Designing a minibinder against a MarR family regulator

A protein surface rich in lysine and arginine poses a chemical problem: its side chains are charged, flexible and well solvated, so a binder must repay the cost of displacing their water. Our target, a DNA-binding MarR family transcriptional regulator from Sphingomonadaceae, offers such a site. All structures and binding effects here are computed rather than measured, and may be mistaken.

Target sequence: MDVQAYEAPLTKWKATVLDYVRSGVPDLTNRQMALLMLIHMDEGPHTIRGVAKLLKVTKPVITRALNRLTDLRLARRAPNPADKRDVFAVATPEGAEFLQKLQRLSLGHA

Starting binder, 77 residues: QIKFTEKEEDIIVDFENYYYVLFGPDGPKYLKGKKLPETKEEVFEEIFDRIKDDPDFKGGRERARELFDEQWRRINQ

Modelled complex:
């Protein structure tokens, strides 16, 4: 029986995931990683409601993902002065550093 | 167990997120010289002030407290 063959970019992604695990950094779910990347890599402002809509999940799902990120200091919350019920998800220096490390892992040269 | 409507669940989530604004690293900046709430009741007053006139909220102070108590419970477990 043959092992299924997969092409780049999936094989590169596998290598990055293996290196991520080996690095010992906190393990994030796909939702947590997506939120971290959106907050730090896309122009804001990023709201709980807006990210939930973008990712096609509910606000509680984003809230739980954001709770994990804030516990790790990879993101923070700020009030939305234009909407009393809305809250911004905001980048932190620690989150940016985490993503720079992830970028170095994906480049493969370390 | 107490049941909440979908709009009420949405409000409970908003209470949780605002709680983390108040007690996050920039919370004191957003209070504009007011003291950080030190008791559960003081936290409730801050949260109630933000929702009491919201058109999606119909329940008054006592229902707001029920929603807040649920948010408080979720934060602690």
């Amino acid at each position: 029986m043959d092992v299924q063959a997969y092409e780049a970019p999936l094989t590169k992604w596998k290598a990055t995931v293996l290196d991520y695990v080996r690095s010992g950094v906190p393990d994030l779910t796909n939702r947590q990683m997506a939120l971290l990347m959106l907050i730090h890599m896309d122009e804001g402002p990023h709201t709980i409601r807006g990210v939930a809509k973008l990712l096609k999940v509910t606000k509680p799902v984003i809230t739980r993902a954001l709770n994990r990120l804030t516990d790790l200091r990879l993101a923070r919350r700020a009030p939305n002065p234009a909407d009393k019920r809305d809250v911004f998800a905001v980048a932190t220096p620690e989150g940016a550093e985490f993503l720079q490390k992830l970028q170095r892992l994906s480049l493969g040269h370390a | 167990q107490i049941k909440f409507t979908e709009k009420e669940e949405d409000i409970i989530v908003d209470f949780e997120n605002y709680y983390y604004v108040l007690f996050g690293p920039d919370g004191p900046k957003y209070l504009k010289g007011k003291k950080l709430p030190e008791t559960k009741e003081e936290v409730f007053e801050e949260i109630f002030d933000r929702i009491k006139d919201d058109p999606d909220f119909k329940g008054g102070r006592e229902r707001a407290r029920e929603l807040f108590d649920e948010q408080w419970r979720r934060i602690n477990q």

The binder's first helix lies against the target's helical residues Lys59, Pro60, Thr63 and Asn67 and reaches Arg77 on a strand. Its second helix meets the target's Arg76 to Pro79, while its third helix and the following loop meet the target's Lys84 and Arg85. Each variant is compared with the parent sequence, meaning the best design so far.

We begin with Asn17Arg/Tyr20Asn/Asp26Glu. Asn17 hydrogen bonds to the target's Thr63 and Arg77, Tyr20 leans on that arginine, and Asp26 forms a salt bridge with the target's Arg76. Predicted binding is far weaker, and the parent stays. No reliable pose emerges. A long cation replacing Asn17 could crowd and repel the target's Arg77, but the three swaps cannot be separated.

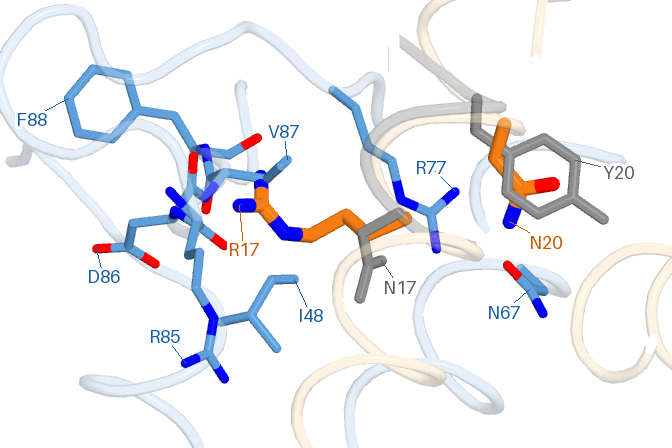
Asn17Arg and Tyr20Asn overlaid on the parent's pose near the target's Ile48, Asn67, Arg77 and Val87, with old side chains gray, new ones orange and target residues blue. Only one of the repeated predictions is pictured each time, with dashes for its possible hydrogen bonds; the description keeps to bonds found in a majority of the models.

Val43Leu changes a third-helix residue that makes no lasting contact with the target. The swap is predicted to be neutral and is not kept. Leucine also stays clear of the interface. Elsewhere, Tyr30 gains a hydrogen bond to the target's Arg76, while Glu16 loses one to the target's Asn67.

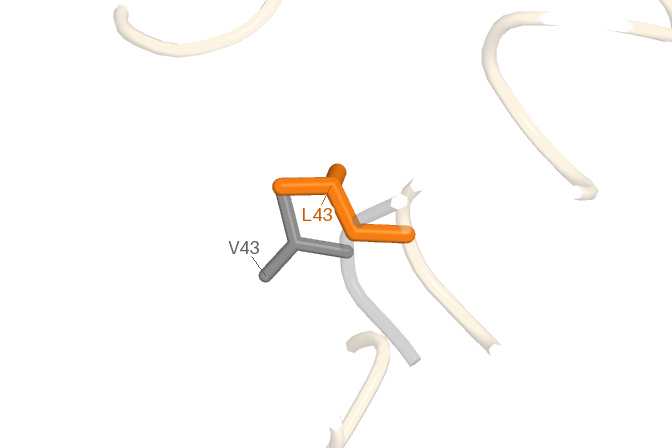
Val43Leu, with no target residue near enough to draw.

In Arg50Trp, the original arginine rests against the target's Lys84 and hydrogen bonds to its backbone. This variant ranks higher and becomes the parent. Tryptophan still hydrogen bonds with the target's Lys84 and now touches Arg85 too. The likely benefit is twofold: a positive charge leaves a positive neighborhood, and a broad ring arrives to support long basic side chains.

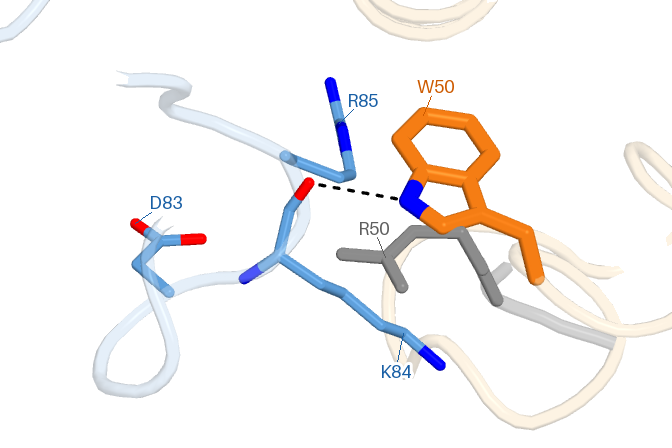
Arg50Trp beside the target's Asp83, Lys84 and Arg85.

Next comes Val21Tyr/Asp26Glu/Ile51Val. Val21 sits among the target's Arg77, Ala78, Pro79 and Val87, Asp26 pairs with its Arg76, and Ile51 touches its Arg85. The combination is predicted to destabilize the complex and is dropped. Glu26 preserves the salt bridge, but Tyr21 misses the target's Val87, Val51 loses contact, and Glu16 leaves the target's Thr63 and Asn67. The ring may displace the first helix, though no swap is isolated.

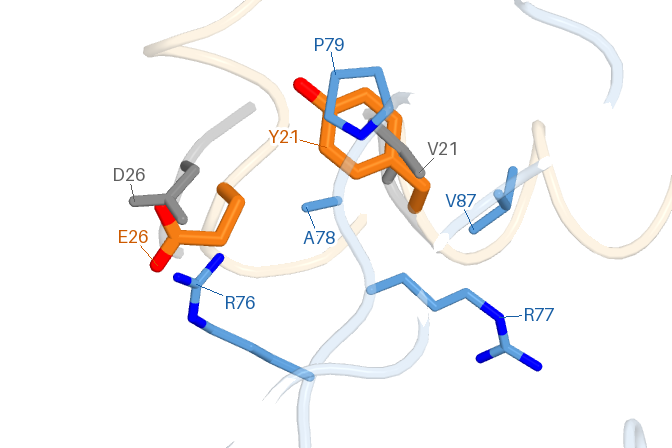
Val21Tyr and Asp26Glu with the target's Arg76 to Pro79 and Val87.

Val21Ala alters only the valine among the target's Arg77, Ala78, Pro79 and Val87. By the model, this variant is more likely to bind, and we carry it forward. Alanine keeps all those neighbors, while Asp26 now reaches the target's Ala78 and Tyr30 its Pro81. A smaller side chain probably lets the binder settle closer, even though Trp50 gives up its hydrogen bonds.

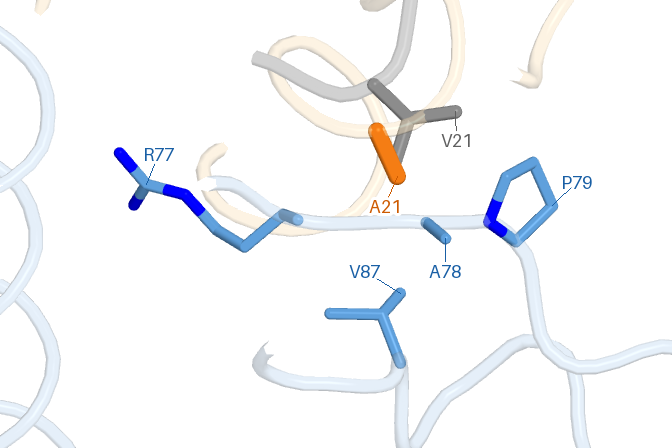
Val21Ala among the target's Arg77, Ala78, Pro79 and Val87.

Asn17Val replaces the amide that touches the target's Ile48 and hydrogen bonds to its Thr63 and Arg77. The swap is predicted to be strongly deleterious and is discarded. The model finds no convincing arrangement of the complex. Valine is close to asparagine in size, but its side chain cannot hydrogen bond, so it would presumably leave those polar partners unsatisfied. Branching at the beta carbon may also fit poorly.

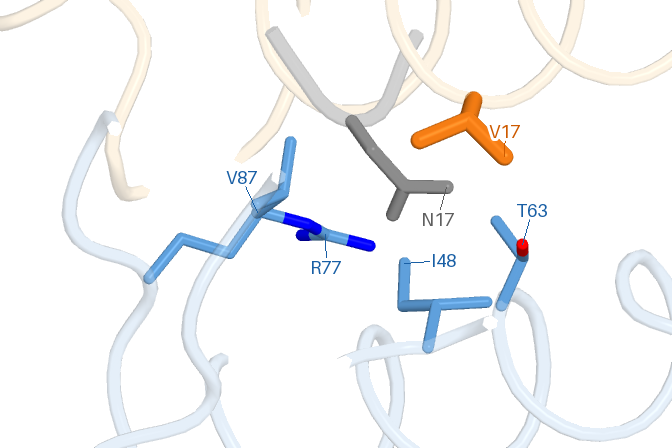
Asn17Val near the target's Ile48, Thr63, Arg77 and Val87.

Now consider Asp14Asn/Tyr20Phe/Asp56Asn. Asp14 bridges the target's Lys59 and Arg85, Tyr20 lies against its Arg77, and loop residue Asp56 also pairs with its Arg85. The variant ranks far lower, leaving the parent unchanged. Phe20 retains its contact, Asn14 trades its salt bridges for a hydrogen bond to the target's Lys59, and Asn56 disengages. Lost negative charge is a plausible cause, although this variant cannot apportion the effect.

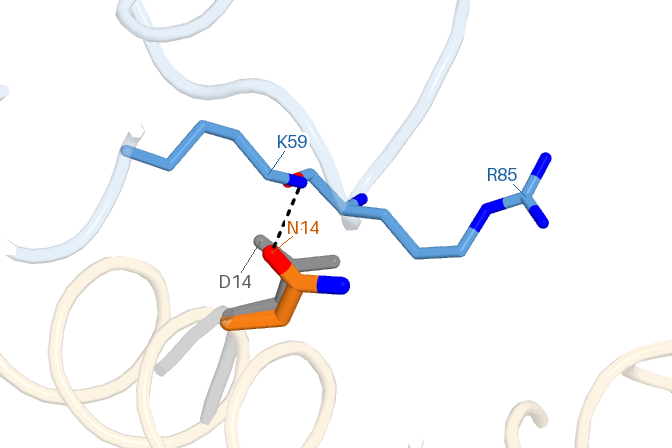
Asp14Asn with the target's Lys59 and Arg85.

Tyr19Phe removes a hydroxyl from a first-helix residue with no persistent target contact. The model makes this variant much less likely to bind, so Tyr19 stays. Phenylalanine makes no contact either, yet Asn17 loses its packing against the target's Ile48 and Arg77, and Pro25 leaves the target's Arg76. The hydroxyl may support the binder's own structure, but the contacts do not explain so large an effect.

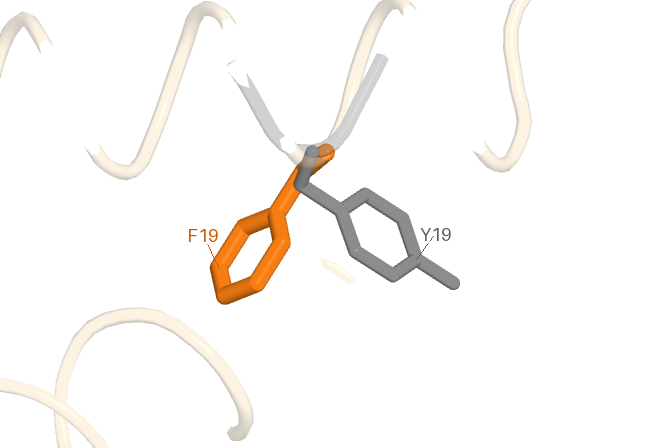
Tyr19Phe, with the parent overlaid on the variant's pose and no target residue within drawing range.

Asp54Asn concerns a loop residue that forms a salt bridge with the target's Arg85. Predicted binding is weaker, and the swap is set aside. Asparagine still touches the arginine, but without ion pairing. Because the two side chains have nearly the same shape, charge is the likely difference.

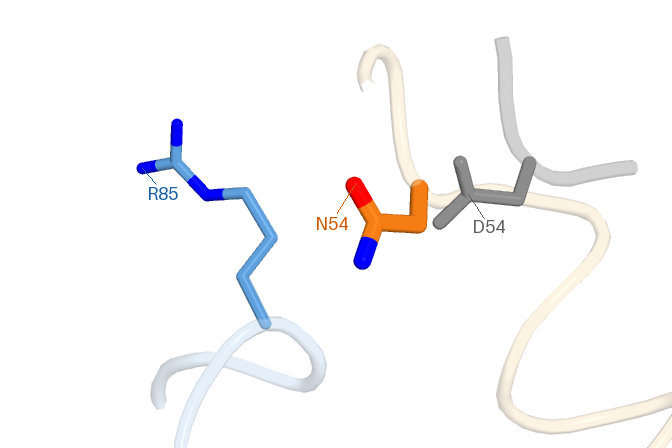
Asp54Asn beside the target's Arg85.

In Val13Asn/Phe48Tyr/Pro55Val, Val13 starts against the target's Lys59 and Pro60, while the binder's Phe48 and Pro55 have no regular partners on the target. The set is predicted to stabilize the complex, and all three swaps enter the parent sequence. Asn13 keeps the target's Pro60 and hydrogen bonds to its Thr63, and Glu16 gains a salt bridge with its Arg64. These polar contacts could explain the gain, but Tyr48 and Val55, still outside the interface, might contribute indirectly.

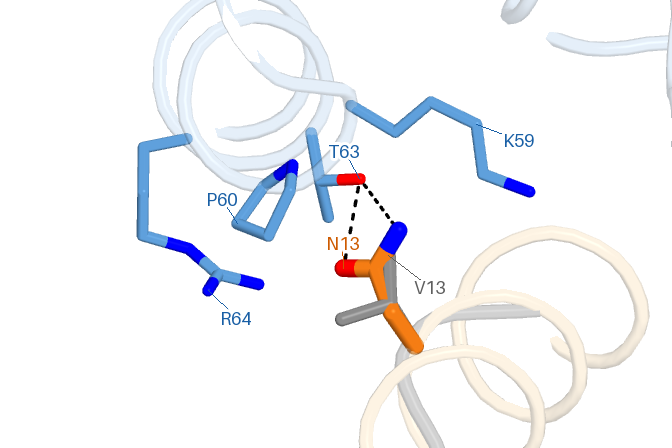
Val13Asn near the target's Lys59, Pro60, Thr63 and Arg64.

Asp26Ser changes the second-helix residue that pairs with the target's Arg76 and touches its Ala78. The variant ranks much lower and is not adopted. Serine still meets the arginine, but the salt bridge is gone, as is Pro25's contact there. A small neutral hydroxyl seems a poor substitute for a carboxylate.

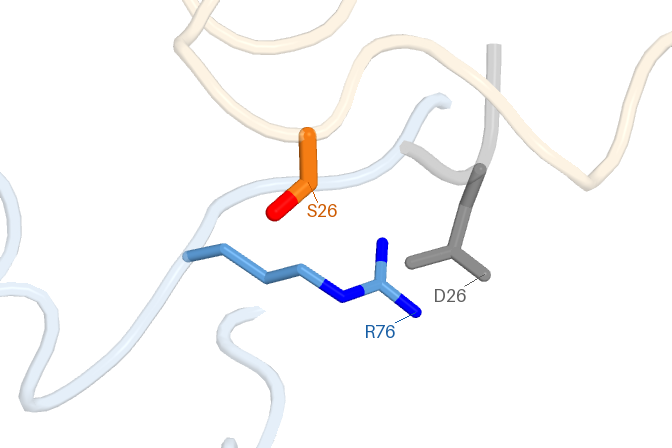
Asp26Ser by the target's Arg76, with the parent overlaid on the variant's pose.

Asp26Tyr puts an aromatic ring in place of that same partner of the target's Arg76 and Ala78. The swap is predicted to destabilize the complex greatly, so aspartate remains. Tyrosine touches the target's Arg73, Arg76 and Thr92 and hydrogen bonds to its Glu94, while Asn17 loses the target's Val87 and Tyr30 its Pro79. New contacts need not mean a better interface: as with serine, the missing ion pair probably matters more.

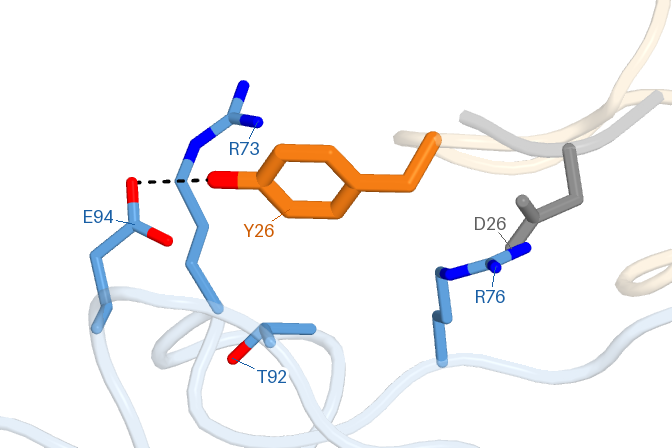
Asp26Tyr with the target's Arg73, Arg76, Thr92 and Glu94, the parent overlaid on the variant's pose.

Take Ile11Phe/Pro25Asn/Tyr30Phe. Ile11 only grazes the target's Arg85, Pro25 rests on its Arg76, and Tyr30 covers its Pro79 and Pro81. Predicted binding is much weaker, and none of the swaps is retained. Phe11 settles against the target's Arg85 and Phe30 keeps both prolines, but Asn25 scarcely reaches the target's Arg76. Losing proline's rigidity may loosen the binder's loop, though any of the three could be responsible.

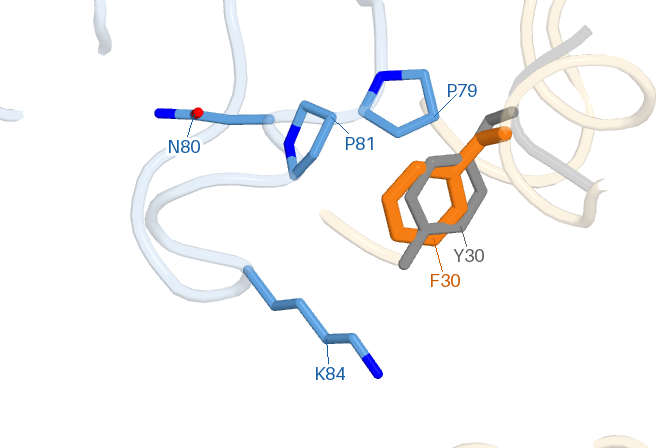
Tyr30Phe near the target's Pro79, Asn80, Pro81 and Lys84.

Tyr20Phe, on its own, takes the hydroxyl from the ring lying against the target's Arg77. It ranks about level with the parent, which keeps tyrosine. Phenylalanine makes the same contact, although Glu16 loses its salt bridge to the target's Arg64. The hydroxyl appears dispensable, which points to the two lost aspartates as the trouble in Asp14Asn/Tyr20Phe/Asp56Asn.

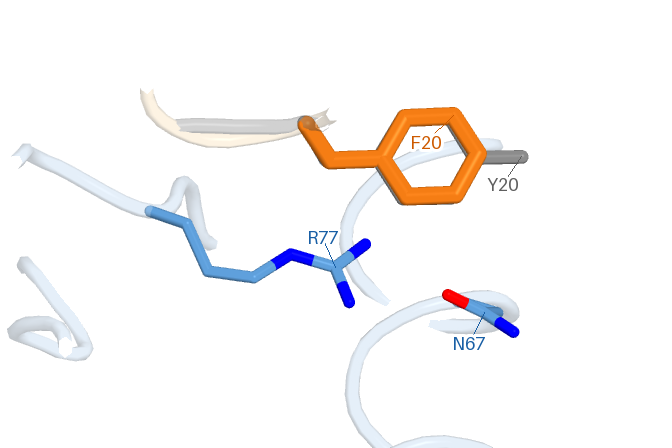
Tyr20Phe with the target's Asn67 and Arg77.

Tyr20Gln/Ala21Tyr/Asp54Arg changes the ring on the target's Arg77, the methyl beside its Pro79 and Val87, and an acid paired with its Arg85. This variant is far less likely to bind, by the model, and is rejected. Its placement on the target is uncertain. Crowding at position 21 and charge repulsion at 54 are both plausible, but their shares are unknown.

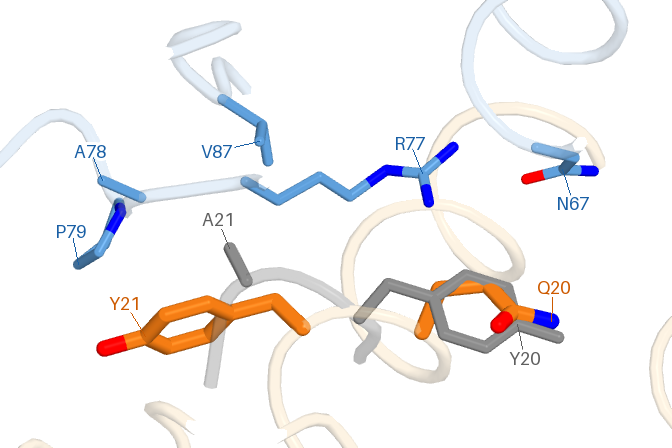
Ala21Tyr and Tyr20Gln near the target's Asn67, Arg77, Ala78, Pro79 and Val87.

Ala21Tyr alone replaces the methyl nestled among the target's Arg77, Ala78, Pro79 and Val87. It ranks far below the parent, so alanine stays. Tyrosine again misses the target's Val87, Glu16 loses its salt bridge with the target's Arg64, and Tyr18 leaves the target's Lys84. Alanine, valine and tyrosine together suggest a tight space where bulk holds the helix away.

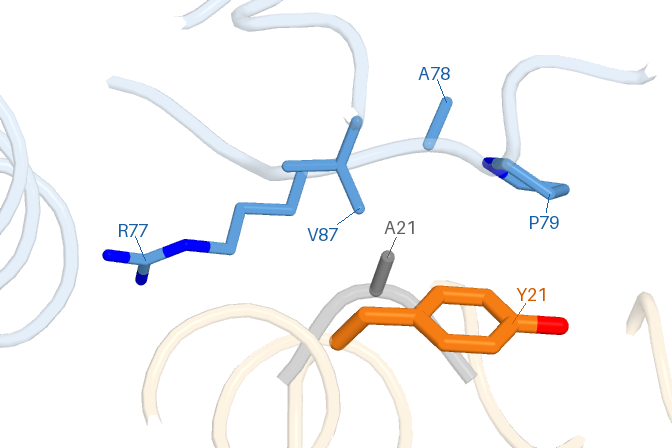
Ala21Tyr with the target's Arg77, Ala78, Pro79 and Val87.

Asp14Asn, by itself, neutralizes the acid bridging the target's Lys59 and Arg85. The predicted effect is strongly deleterious, and the parent stands. Asn14 still touches the arginine and hydrogen bonds to the backbone of the target's Lys84, but its salt bridges vanish. Asp10 and Asp54 also lose theirs to the target's Arg85, suggesting that Asp14 positions this arginine for the other acids.

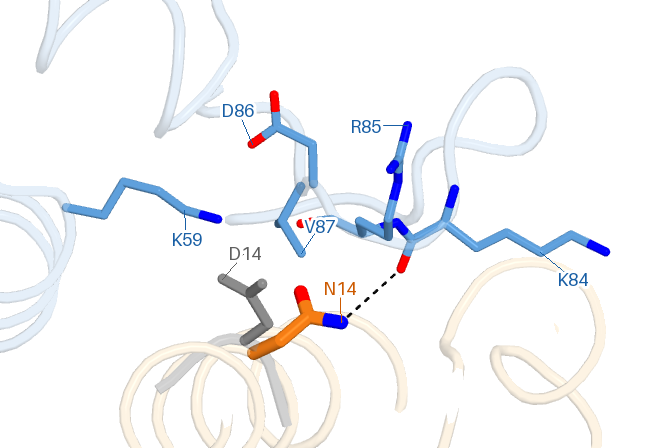
Asp14Asn among the target's Lys59, Lys84, Arg85, Asp86 and Val87.

Asp14Asn/Tyr20Arg/Ala21Arg alters that bridging acid together with both residues beside the target's Arg77. Predicted binding falls far below the parent's, and the variant is abandoned. No trustworthy pose is found. Asp14Asn is costly even alone, and bringing two arginines to a basic surface probably adds repulsion and crowding.

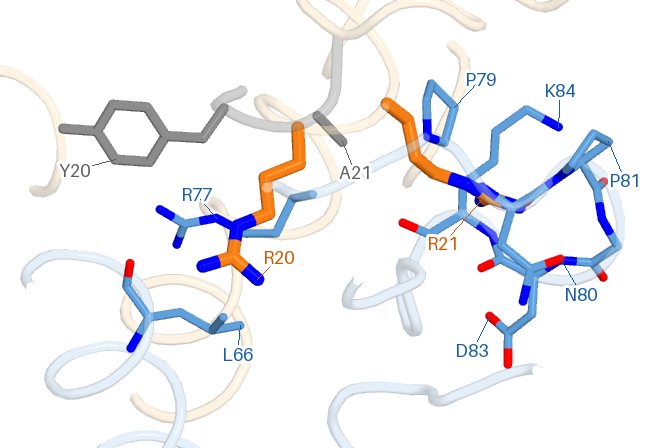
Ala21Arg and Tyr20Arg overlaid on the parent's pose near the target's Arg77 and Pro79 to Lys84.

The best design overall carries Val13Asn/Val21Ala/Phe48Tyr/Arg50Trp/Pro55Val. It ranks far above the start, and its interface is predicted with confidence.

Final sequence: QIKFTEKEEDIINDFENYYYALFGPDGPKYLKGKKLPETKEEVFEEIYDWIKDDVDFKGGRERARELFDEQWRRINQ

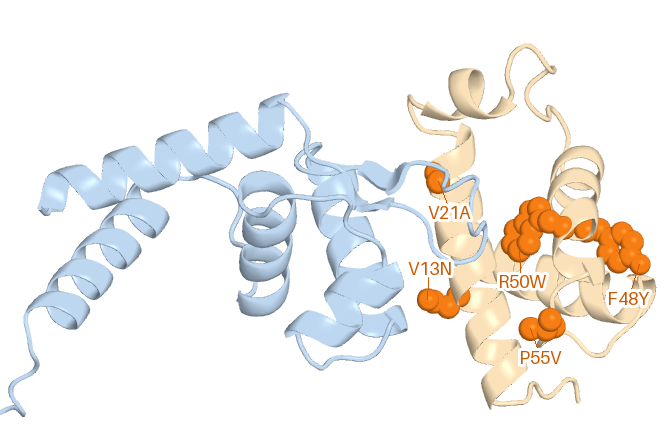
The whole final complex, with the target pale blue, the binder pale orange and side chains that differ from the start as orange spheres.

For this target, the predictions favor acids placed against particular basic residues: binder Asp14 between the target's Lys59 and Arg85, Asp54 at its Arg85, and Asp26 at its Arg76. Asp10 and Asp56 join this network in the model, though neither is tested alone. They also favor Asn17 for hydrogen bonding to the target's Thr63 and Arg77, a small side chain at binder position 21, and tryptophan at 50 against the target's Lys84 and Arg85. Either tyrosine or phenylalanine serves at 20, while Asn13 is supported only as part of a set.

The predictions argue against neutralizing the acids at binder positions 14, 26 and 54, putting valine at 17, enlarging 21, or removing the hydroxyl of Tyr19, despite its lack of target contact. Added arginines appear only in poorly ranked combinations, so positive charge facing this site is probably best avoided too.